# An antibody Fv against a Haloferax halobacterial output domain-containing protein

The starting design was an antibody Fv set against a halobacterial output domain-containing protein from Haloferax.

Target: MPAEKVPLSIAVVEAVADAQRLDPLNLPAPLTDAVDPDALDALFRNGTGHVSFDYCGNKVTAGADGSVEVTPLKEV

Starting Fv: VH: QVQLQQSGAELVRPGTSVKMSCKAAGYTSTALILGWIKQRPGHGLEWIGDISVDQGRTNYNEKFKVKATLTADTSSVTAYMQLSSLTSEDSAIYYCTRTYGTAFFYWGQGTLVTVSA VL: DIVMTQSPSSLAMSVGQKVTLSCKSSQSIINFPFQKNALAWYQQKPGQSPKMLVYFASNRHSGVPDRFIGSGSGTDFTLTISSVQAEDLADYFCQQGYSRPFTFGAGTKLELK

In silico complex, binder last:
Amino acid sequence: MPAEKVPLSIAVVEAVADAQRLDPLNLPAPLTDAVDPDALDALFRNGTGHVSFDYCGNKVTAGADGSVEVTPLKEV
Amino acid sequence: QVQLQQSGAELVRPGTSVKMSCKAAGYTSTALILGWIKQRPGHGLEWIGDISVDQGRTNYNEKFKVKATLTADTSSVTAYMQLSSLTSEDSAIYYCTRTYGTAFFYWGQGTLVTVSA
Amino acid sequence: DIVMTQSPSSLAMSVGQKVTLSCKSSQSIINFPFQKNALAWYQQKPGQSPKMLVYFASNRHSGVPDRFIGSGSGTDFTLTISSVQAEDLADYFCQQGYSRPFTFGAGTKLELK
Repeated sequence: MPAEKVPLSIAVVEAVADAQRLDPLNLPAPLTDAVDPDALDALFRNGTGHVSFDYCGNKVTAGADGSVEVTPLKEV
Repeated sequence: QVQLQQSGAELVRPGTSVKMSCKAAGYTSTALILGWIKQRPGHGLEWIGDISVDQGRTNYNEKFKVKATLTADTSSVTAYMQLSSLTSEDSAIYYCTRTYGTAFFYWGQGTLVTVSA
Repeated sequence: DIVMTQSPSSLAMSVGQKVTLSCKSSQSIINFPFQKNALAWYQQKPGQSPKMLVYFASNRHSGVPDRFIGSGSGTDFTLTISSVQAEDLADYFCQQGYSRPFTFGAGTKLELK
């Protein structure tokens, strides 16, 4: 994977918007409705792991490596 | 390693069109928003628009809506901008940007366009 | 369109001095999905592309030295260089990411005395 260094909170918003086929500015809810963005950005300091939570109708799995997986909770 | 590789400088005549490219090299994902910024001496930086590479969704600054056309090729992860009906006011450096969280985290090297009679 | 007003337009400083650059937005720029001040600062050295220094008003981008300090909220933002170095000679631009069209300030040119 390319060494692109962006905060995990930004990566989450971008991935969810892409999955919803929306511009990030047009998401139906702010990220703070689902998680604390600052806590998410600091969560994995020097560690490994991942966290999952629901956001904008999707299951989001964010990893310490900066990966974000988005799976719809309901098929449309 | 994130790189935005822009096409080379263009010397063109008034009234013609030019099409420039921006390849997102080193990316494994096509879920990218790539933007375009114009820079002229004395006029600062102007955002032209952006495009979602995998979906083709565009946003334009109204000032450039007639002047600029944004397209993308998902398979090559490349965005294109065509400028039409060129005048001397279009002589500028045009930057491609990787847009994250509504900020421009990475910038290409720029494409210099010179419109000369 | 949101107008971004930078001051001063130019500034001459000696190495080691503290520099404070101002950027004011014509309205509040707390964007919806992040609920953060959507204010970024860019540095552009002669002959180079702009480089992002700060996003969300106060977050330094990876690799940016600690002497670059973004602050502010609402409509009033600052970029402080705590101890200017010779390599900091550049134009500095602020940019709002609240709404399209995204807009930039006119810039501040930092020069050595």

Residues are numbered sequentially along each chain, not by an antibody scheme. The heavy chain lay along an acidic track formed by target E4, E14, D18 and D23. The light chain covered target P7, I10 and V13 and the stretch from L25 to T32. All structures were modelled, and every effect on binding described here came from computation rather than experiment.

## The acidic track and the rim around target L25

The first step was heavy-chain Y27R, replacing a CDR-H1 tyrosine that lay against target E4 and hydrogen-bonded to it. Predicted binding was essentially unchanged, so the starting design remained the template, the best design so far and the basis for the next mutation. The arginine found no lasting partner, and the salt bridge from heavy-chain R98 to target E14 was lost. Placing a positive charge near an acid did not ensure pairing.

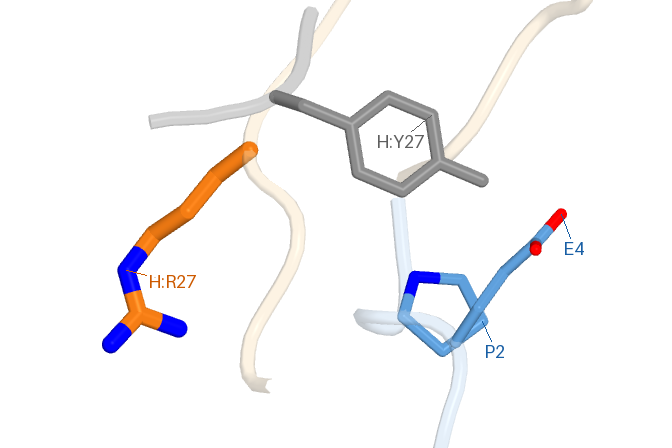
Heavy-chain Y27R, with the old side chain in gray, the new one in orange, and target P2 and E4 in blue. Dashes in these pictures mark polar contacts in a single prediction; the description keeps to bonds found in a majority of the models.

Light-chain R100H, in CDR-L3, replaced an arginine that formed a salt bridge with target D23. The variant was a better predicted binder and became the template. Histidine rested against target L25 instead. An exposed ion pair often gains little over hydration of the separate charges, so covering a leucine may have been worth more.

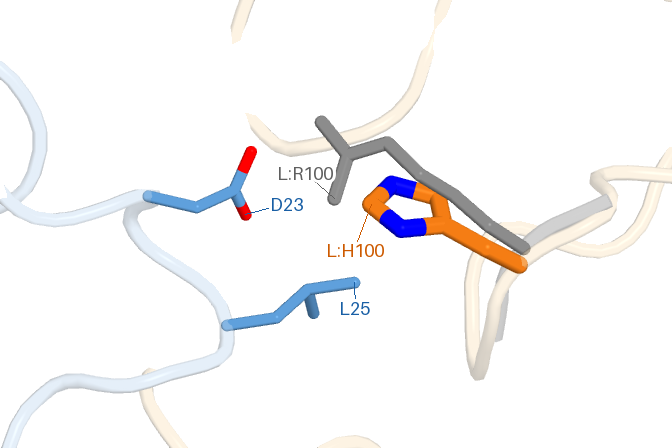
Light-chain R100H with target D23 and L25.

Next, light-chain Q35N shortened a CDR-L1 amide that leaned on target P30 and T32. Expected affinity held level, and the mutation was not kept. Asparagine only grazed T32, suggesting that the glutamine's packing had contributed little.

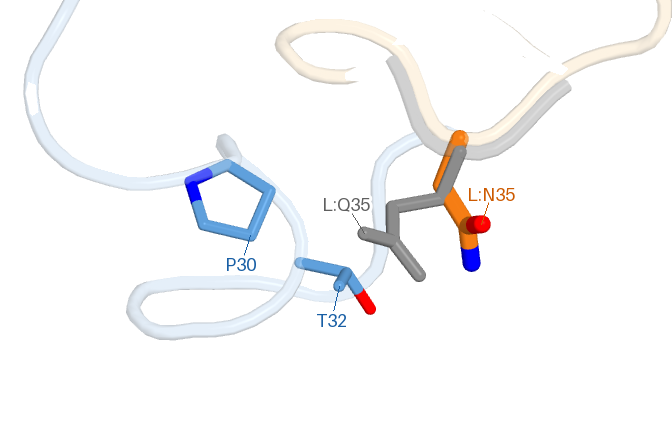
Light-chain Q35N beside target P30 and T32.

Heavy-chain T102S took a methyl group from a CDR-H3 residue in contact with target L25. The variant was predicted to bind about as well as the template, which was retained. Serine scarcely reached the leucine, while heavy-chain A31 and F105 regained contacts with target D18 and V6, respectively. Either the methyl mattered little or these shifts offset its loss.

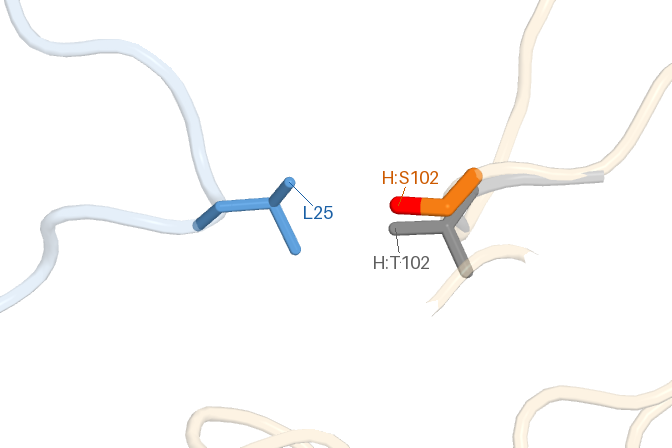
Heavy-chain T102S and target L25.

## The first helix and its flanks

In CDR-H2, heavy-chain D54E lengthened an acid that already sat close to the like charge of target D18. This mutation was expected to reduce affinity sharply and was discarded. The complex could not be modelled with confidence, leaving no new contacts to interpret. Greater repulsion from the longer side chain was a possible cause, but only a conjecture.

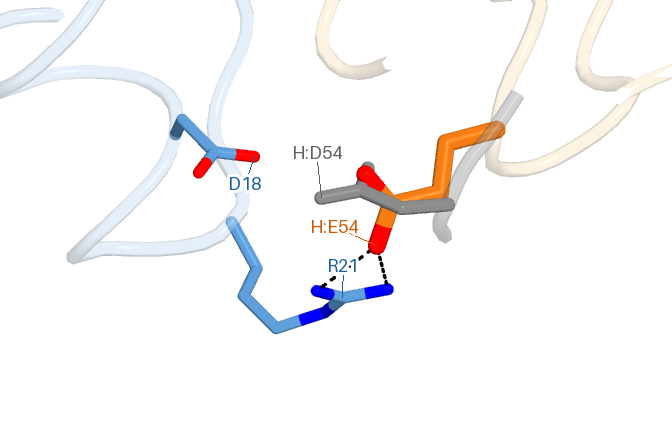
Heavy-chain D54E with target D18 and R21.

Heavy-chain G101I added a side chain where CDR-H3 had offered only a backbone hydrogen bond to target E14. The resulting Fv was predicted to bind more tightly and was carried forward. Isoleucine settled against target V13, E14 and P24. Heavy-chain Y100 also gained packing with E14, and light-chain F34 with target S9, although heavy-chain T102 left target L25. The branched hydrocarbon probably filled a space between helix and loop that glycine had left empty.

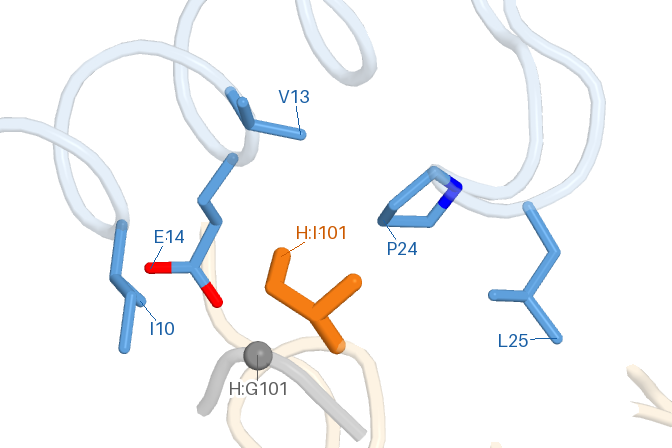
Heavy-chain G101I among target I10, V13, E14, P24 and L25.

Light-chain F32Q exchanged a CDR-L1 ring spread across target P28, A29 and P30 for a polar amide. The prediction hardly moved, and phenylalanine stayed. Glutamine kept only a faint contact with P30, so the ring's broad footprint apparently overstated its importance.

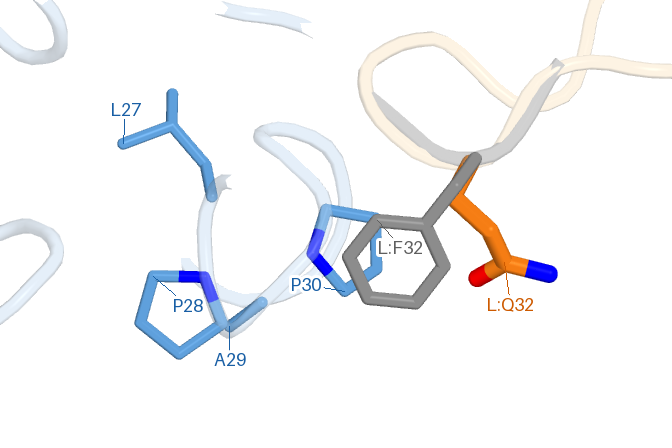
Light-chain F32Q along target L27, P28, A29 and P30.

With light-chain S99T, a methyl group was added to a CDR-L3 serine that just brushed target L25. This was neither a better nor a poorer predicted binder, and the template stood. Threonine touched the leucine just as lightly, presumably burying little extra surface.

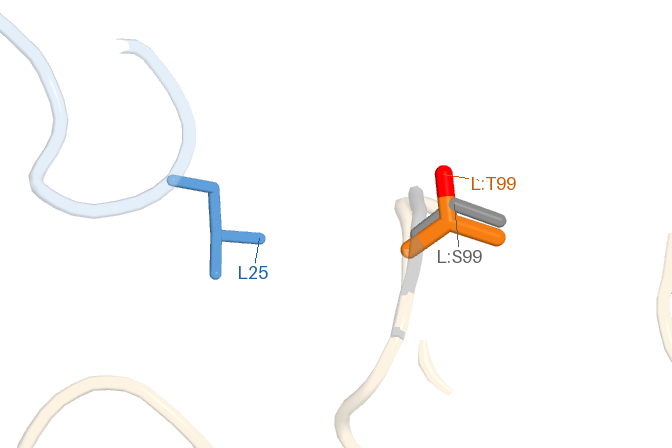
Light-chain S99T near target L25.

Light-chain Y55E put an acid in place of a framework tyrosine that covered target P7 and I10. No clear change in affinity was predicted, and the mutation was set aside. Glutamate made only glancing contact with both residues, which suggested that the aromatic packing was not indispensable.

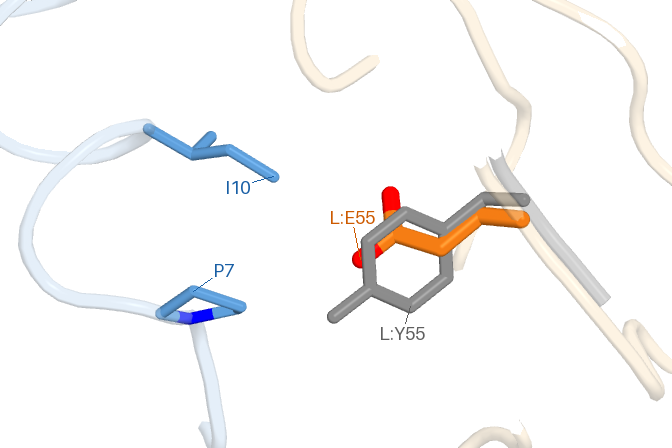
Light-chain Y55E facing target P7 and I10.

## The loop from target R21 to P30

Heavy-chain R57E reversed the charge of a CDR-H2 arginine that, in this template, lay against target R21 and L22 and hydrogen-bonded to the L22 backbone. The variant was predicted to bind more weakly and was dropped. Glutamate did form a salt bridge with R21, and heavy-chain Q55 gained a hydrogen bond to the same residue. These gains apparently could not repay the lost packing and backbone bond, or the cost of bringing another negative charge to an acidic surface.

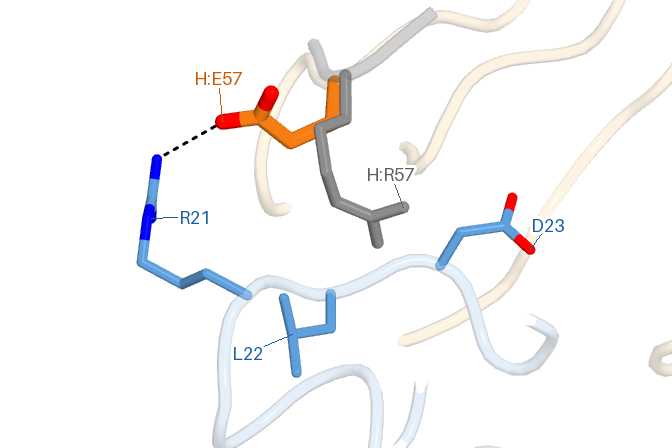
Heavy-chain R57E with target R21, L22 and D23.

Light-chain Y98F removed the hydroxyl from a CDR-L3 tyrosine at the fringe of target L25. Modelled binding stayed much the same, as did the choice of template. Phenylalanine was equally peripheral, consistent with a hydroxyl that did little for recognition.

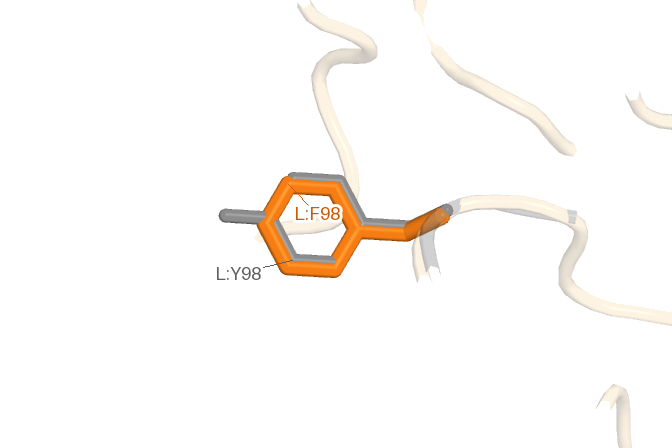
Light-chain Y98F, with no target residue near enough to be drawn.

The next step, light-chain P33E, altered a CDR-L1 proline that touched target L25 and shared a backbone-to-backbone hydrogen bond with target L31. It was expected to enhance affinity and entered the template. Glutamate preserved both contacts and also reached target L27. Elsewhere, light-chain F34 met target P37, and heavy-chain R57 traded its packing with target R21 for a salt bridge to D23. Because the new acid formed no ion pair with the target, the benefit more likely came from its reach, or from release of proline's backbone constraint, than from its charge.

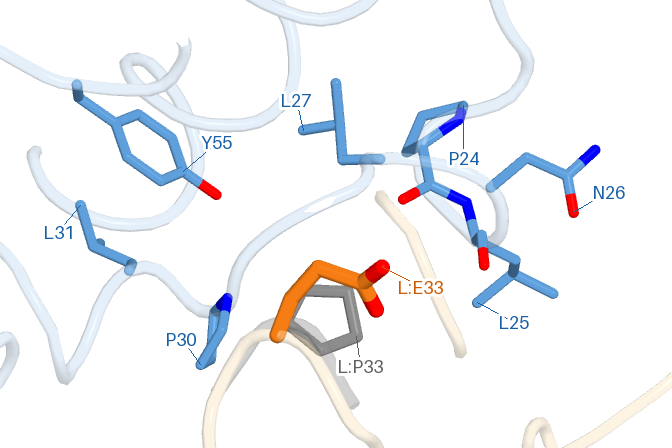
Light-chain P33E among target residues including L25, L27, P30 and L31.

## The N-terminal segment and the polar margins

At the base of CDR-H3, heavy-chain R98L replaced an arginine that made salt bridges to both target E4 and E14. The result was a poorer predicted binder, and arginine was kept. Leucine had no stable contact with the target, heavy-chain Y100 lost its hold on E4, and heavy-chain I101 no longer packed with target I10. The arginine probably both compensated the two acids and helped position the loop.

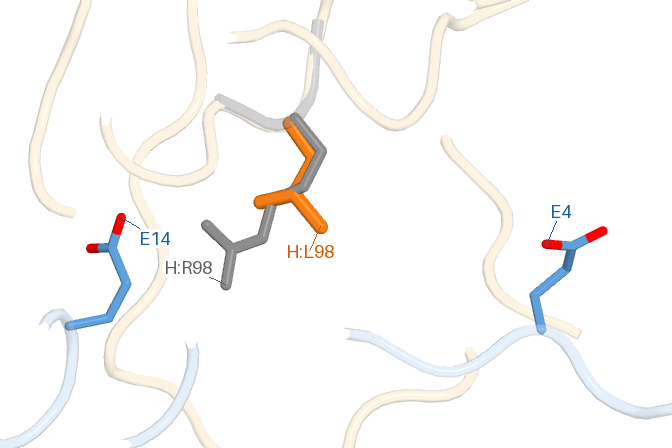
Heavy-chain R98L with target E4 and E14.

Heavy-chain N59Q extended a CDR-H2 amide that hydrogen-bonded to target D23. Predicted affinity was similar, and the mutation was not adopted. Glutamine merely rested against D23, and the salt bridge from heavy-chain R57 to that acid disappeared. Polar bonds to D23 again seemed expendable.

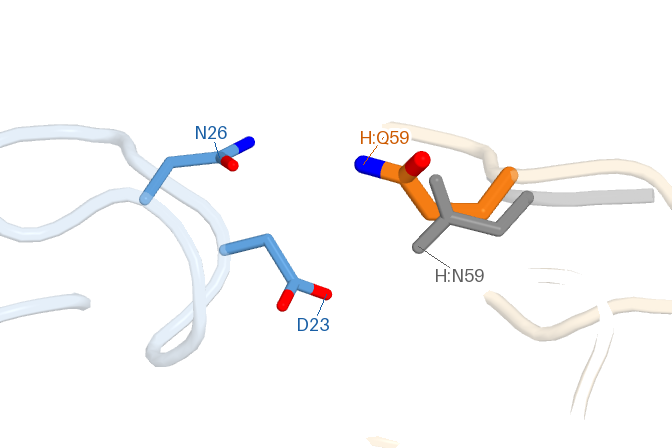
Heavy-chain N59Q near target D23 and N26.

Heavy-chain F105L substituted a smaller hydrophobe for a CDR-H3 ring seated on target V6 and I10. Weaker binding was predicted, so the template was unchanged. Leucine lost both contacts and only skimmed target E4, while heavy-chain Y100 drew away from target E4 and E14. The ring's bulk seemed to cover the nonpolar patch and brace the nearby tyrosine.

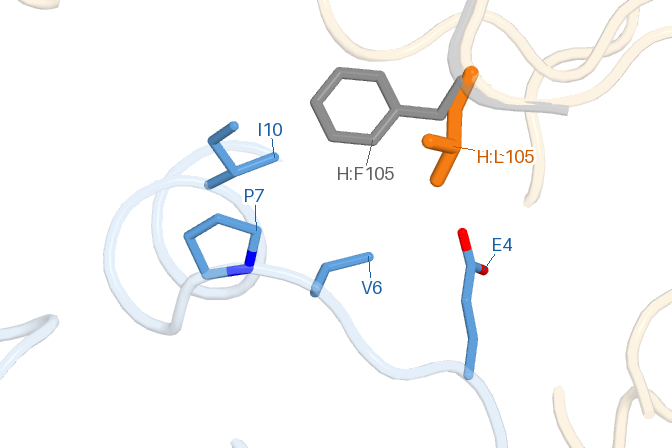
Heavy-chain F105L with target E4, V6, P7 and I10.

Light-chain Q35H revisited the CDR-L1 glutamine, which now packed only against target T32. The mutation was neutral for predicted affinity and was left out. Histidine kept that packing and added a hydrogen bond to T32, perhaps merely replacing one to water. As with asparagine, the position appeared tolerant.

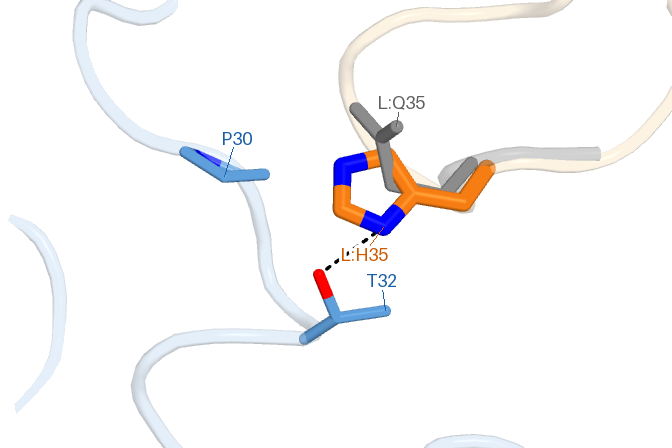
Light-chain Q35H beside target P30 and T32.

Light-chain Y55L placed an aliphatic side chain where the framework tyrosine lay over target P7 and I10. This variant was a far poorer predicted binder and was not retained. Leucine made only marginal contact with I10, heavy-chain F105 picked up P7, and packing was lost between heavy-chain I101 and target E14 and between light-chain Q35 and target T32. Loss of the ring alone could not be the reason, since glutamate had been tolerated, albeit in an earlier template. The Fv may have shifted more widely, but the contacts did not explain the size of the difference.

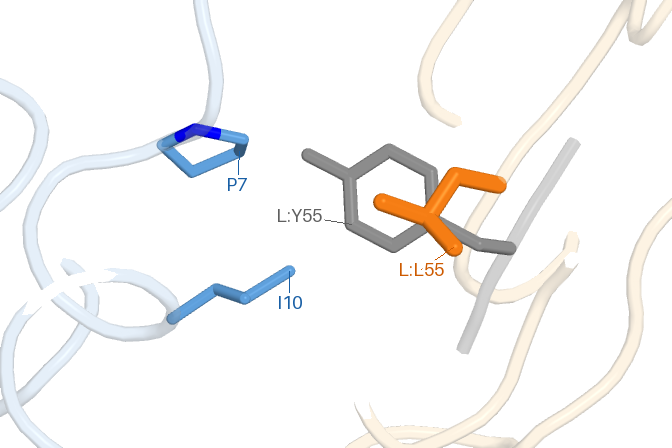
Light-chain Y55L facing target P7 and I10.

## The interface as a whole

The best design combined heavy-chain G101I with light-chain P33E/R100H. It was predicted to bind much more tightly than the starting Fv, and its interface was modelled with confidence.

Final Fv: VH: QVQLQQSGAELVRPGTSVKMSCKAAGYTSTALILGWIKQRPGHGLEWIGDISVDQGRTNYNEKFKVKATLTADTSSVTAYMQLSSLTSEDSAIYYCTRTYITAFFYWGQGTLVTVSA VL: DIVMTQSPSSLAMSVGQKVTLSCKSSQSIINFEFQKNALAWYQQKPGQSPKMLVYFASNRHSGVPDRFIGSGSGTDFTLTISSVQAEDLADYFCQQGYSHPFTFGAGTKLELK

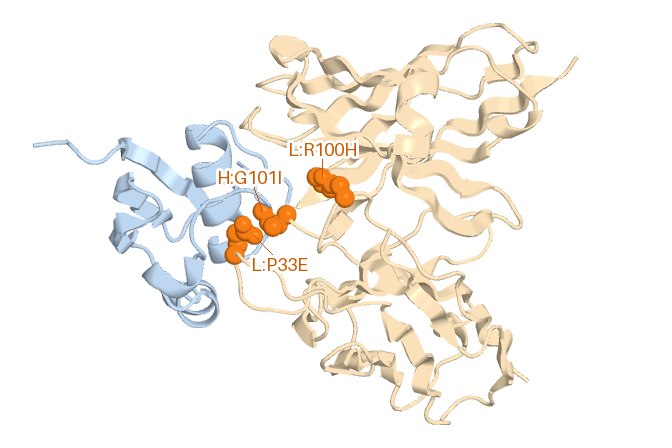
The final complex, with the target in pale blue, the Fv in pale orange and the side chains that differ from the start as orange spheres.

The predictions favored a binder that covered the nonpolar patches of this acidic target. That meant a branched hydrophobe at heavy-chain 101 between target V13 and P24, and an aromatic ring at heavy-chain 105 over target V6 and I10. It also meant side chains able to pack around target L25 and L27, even polar ones such as light-chain H100 and E33. Arginine was favored at heavy-chain 98, bridging target E4 and E14, and at heavy-chain 57, holding the target L22 backbone.

Heavy-chain 27, 59 and 102 and light-chain 32, 35, 98 and 99 accepted the replacements tried without gain. The predictions argued against lengthening the acid at heavy-chain 54, introducing one at heavy-chain 57, or putting leucine at heavy-chain 98, heavy-chain 105 or light-chain 55.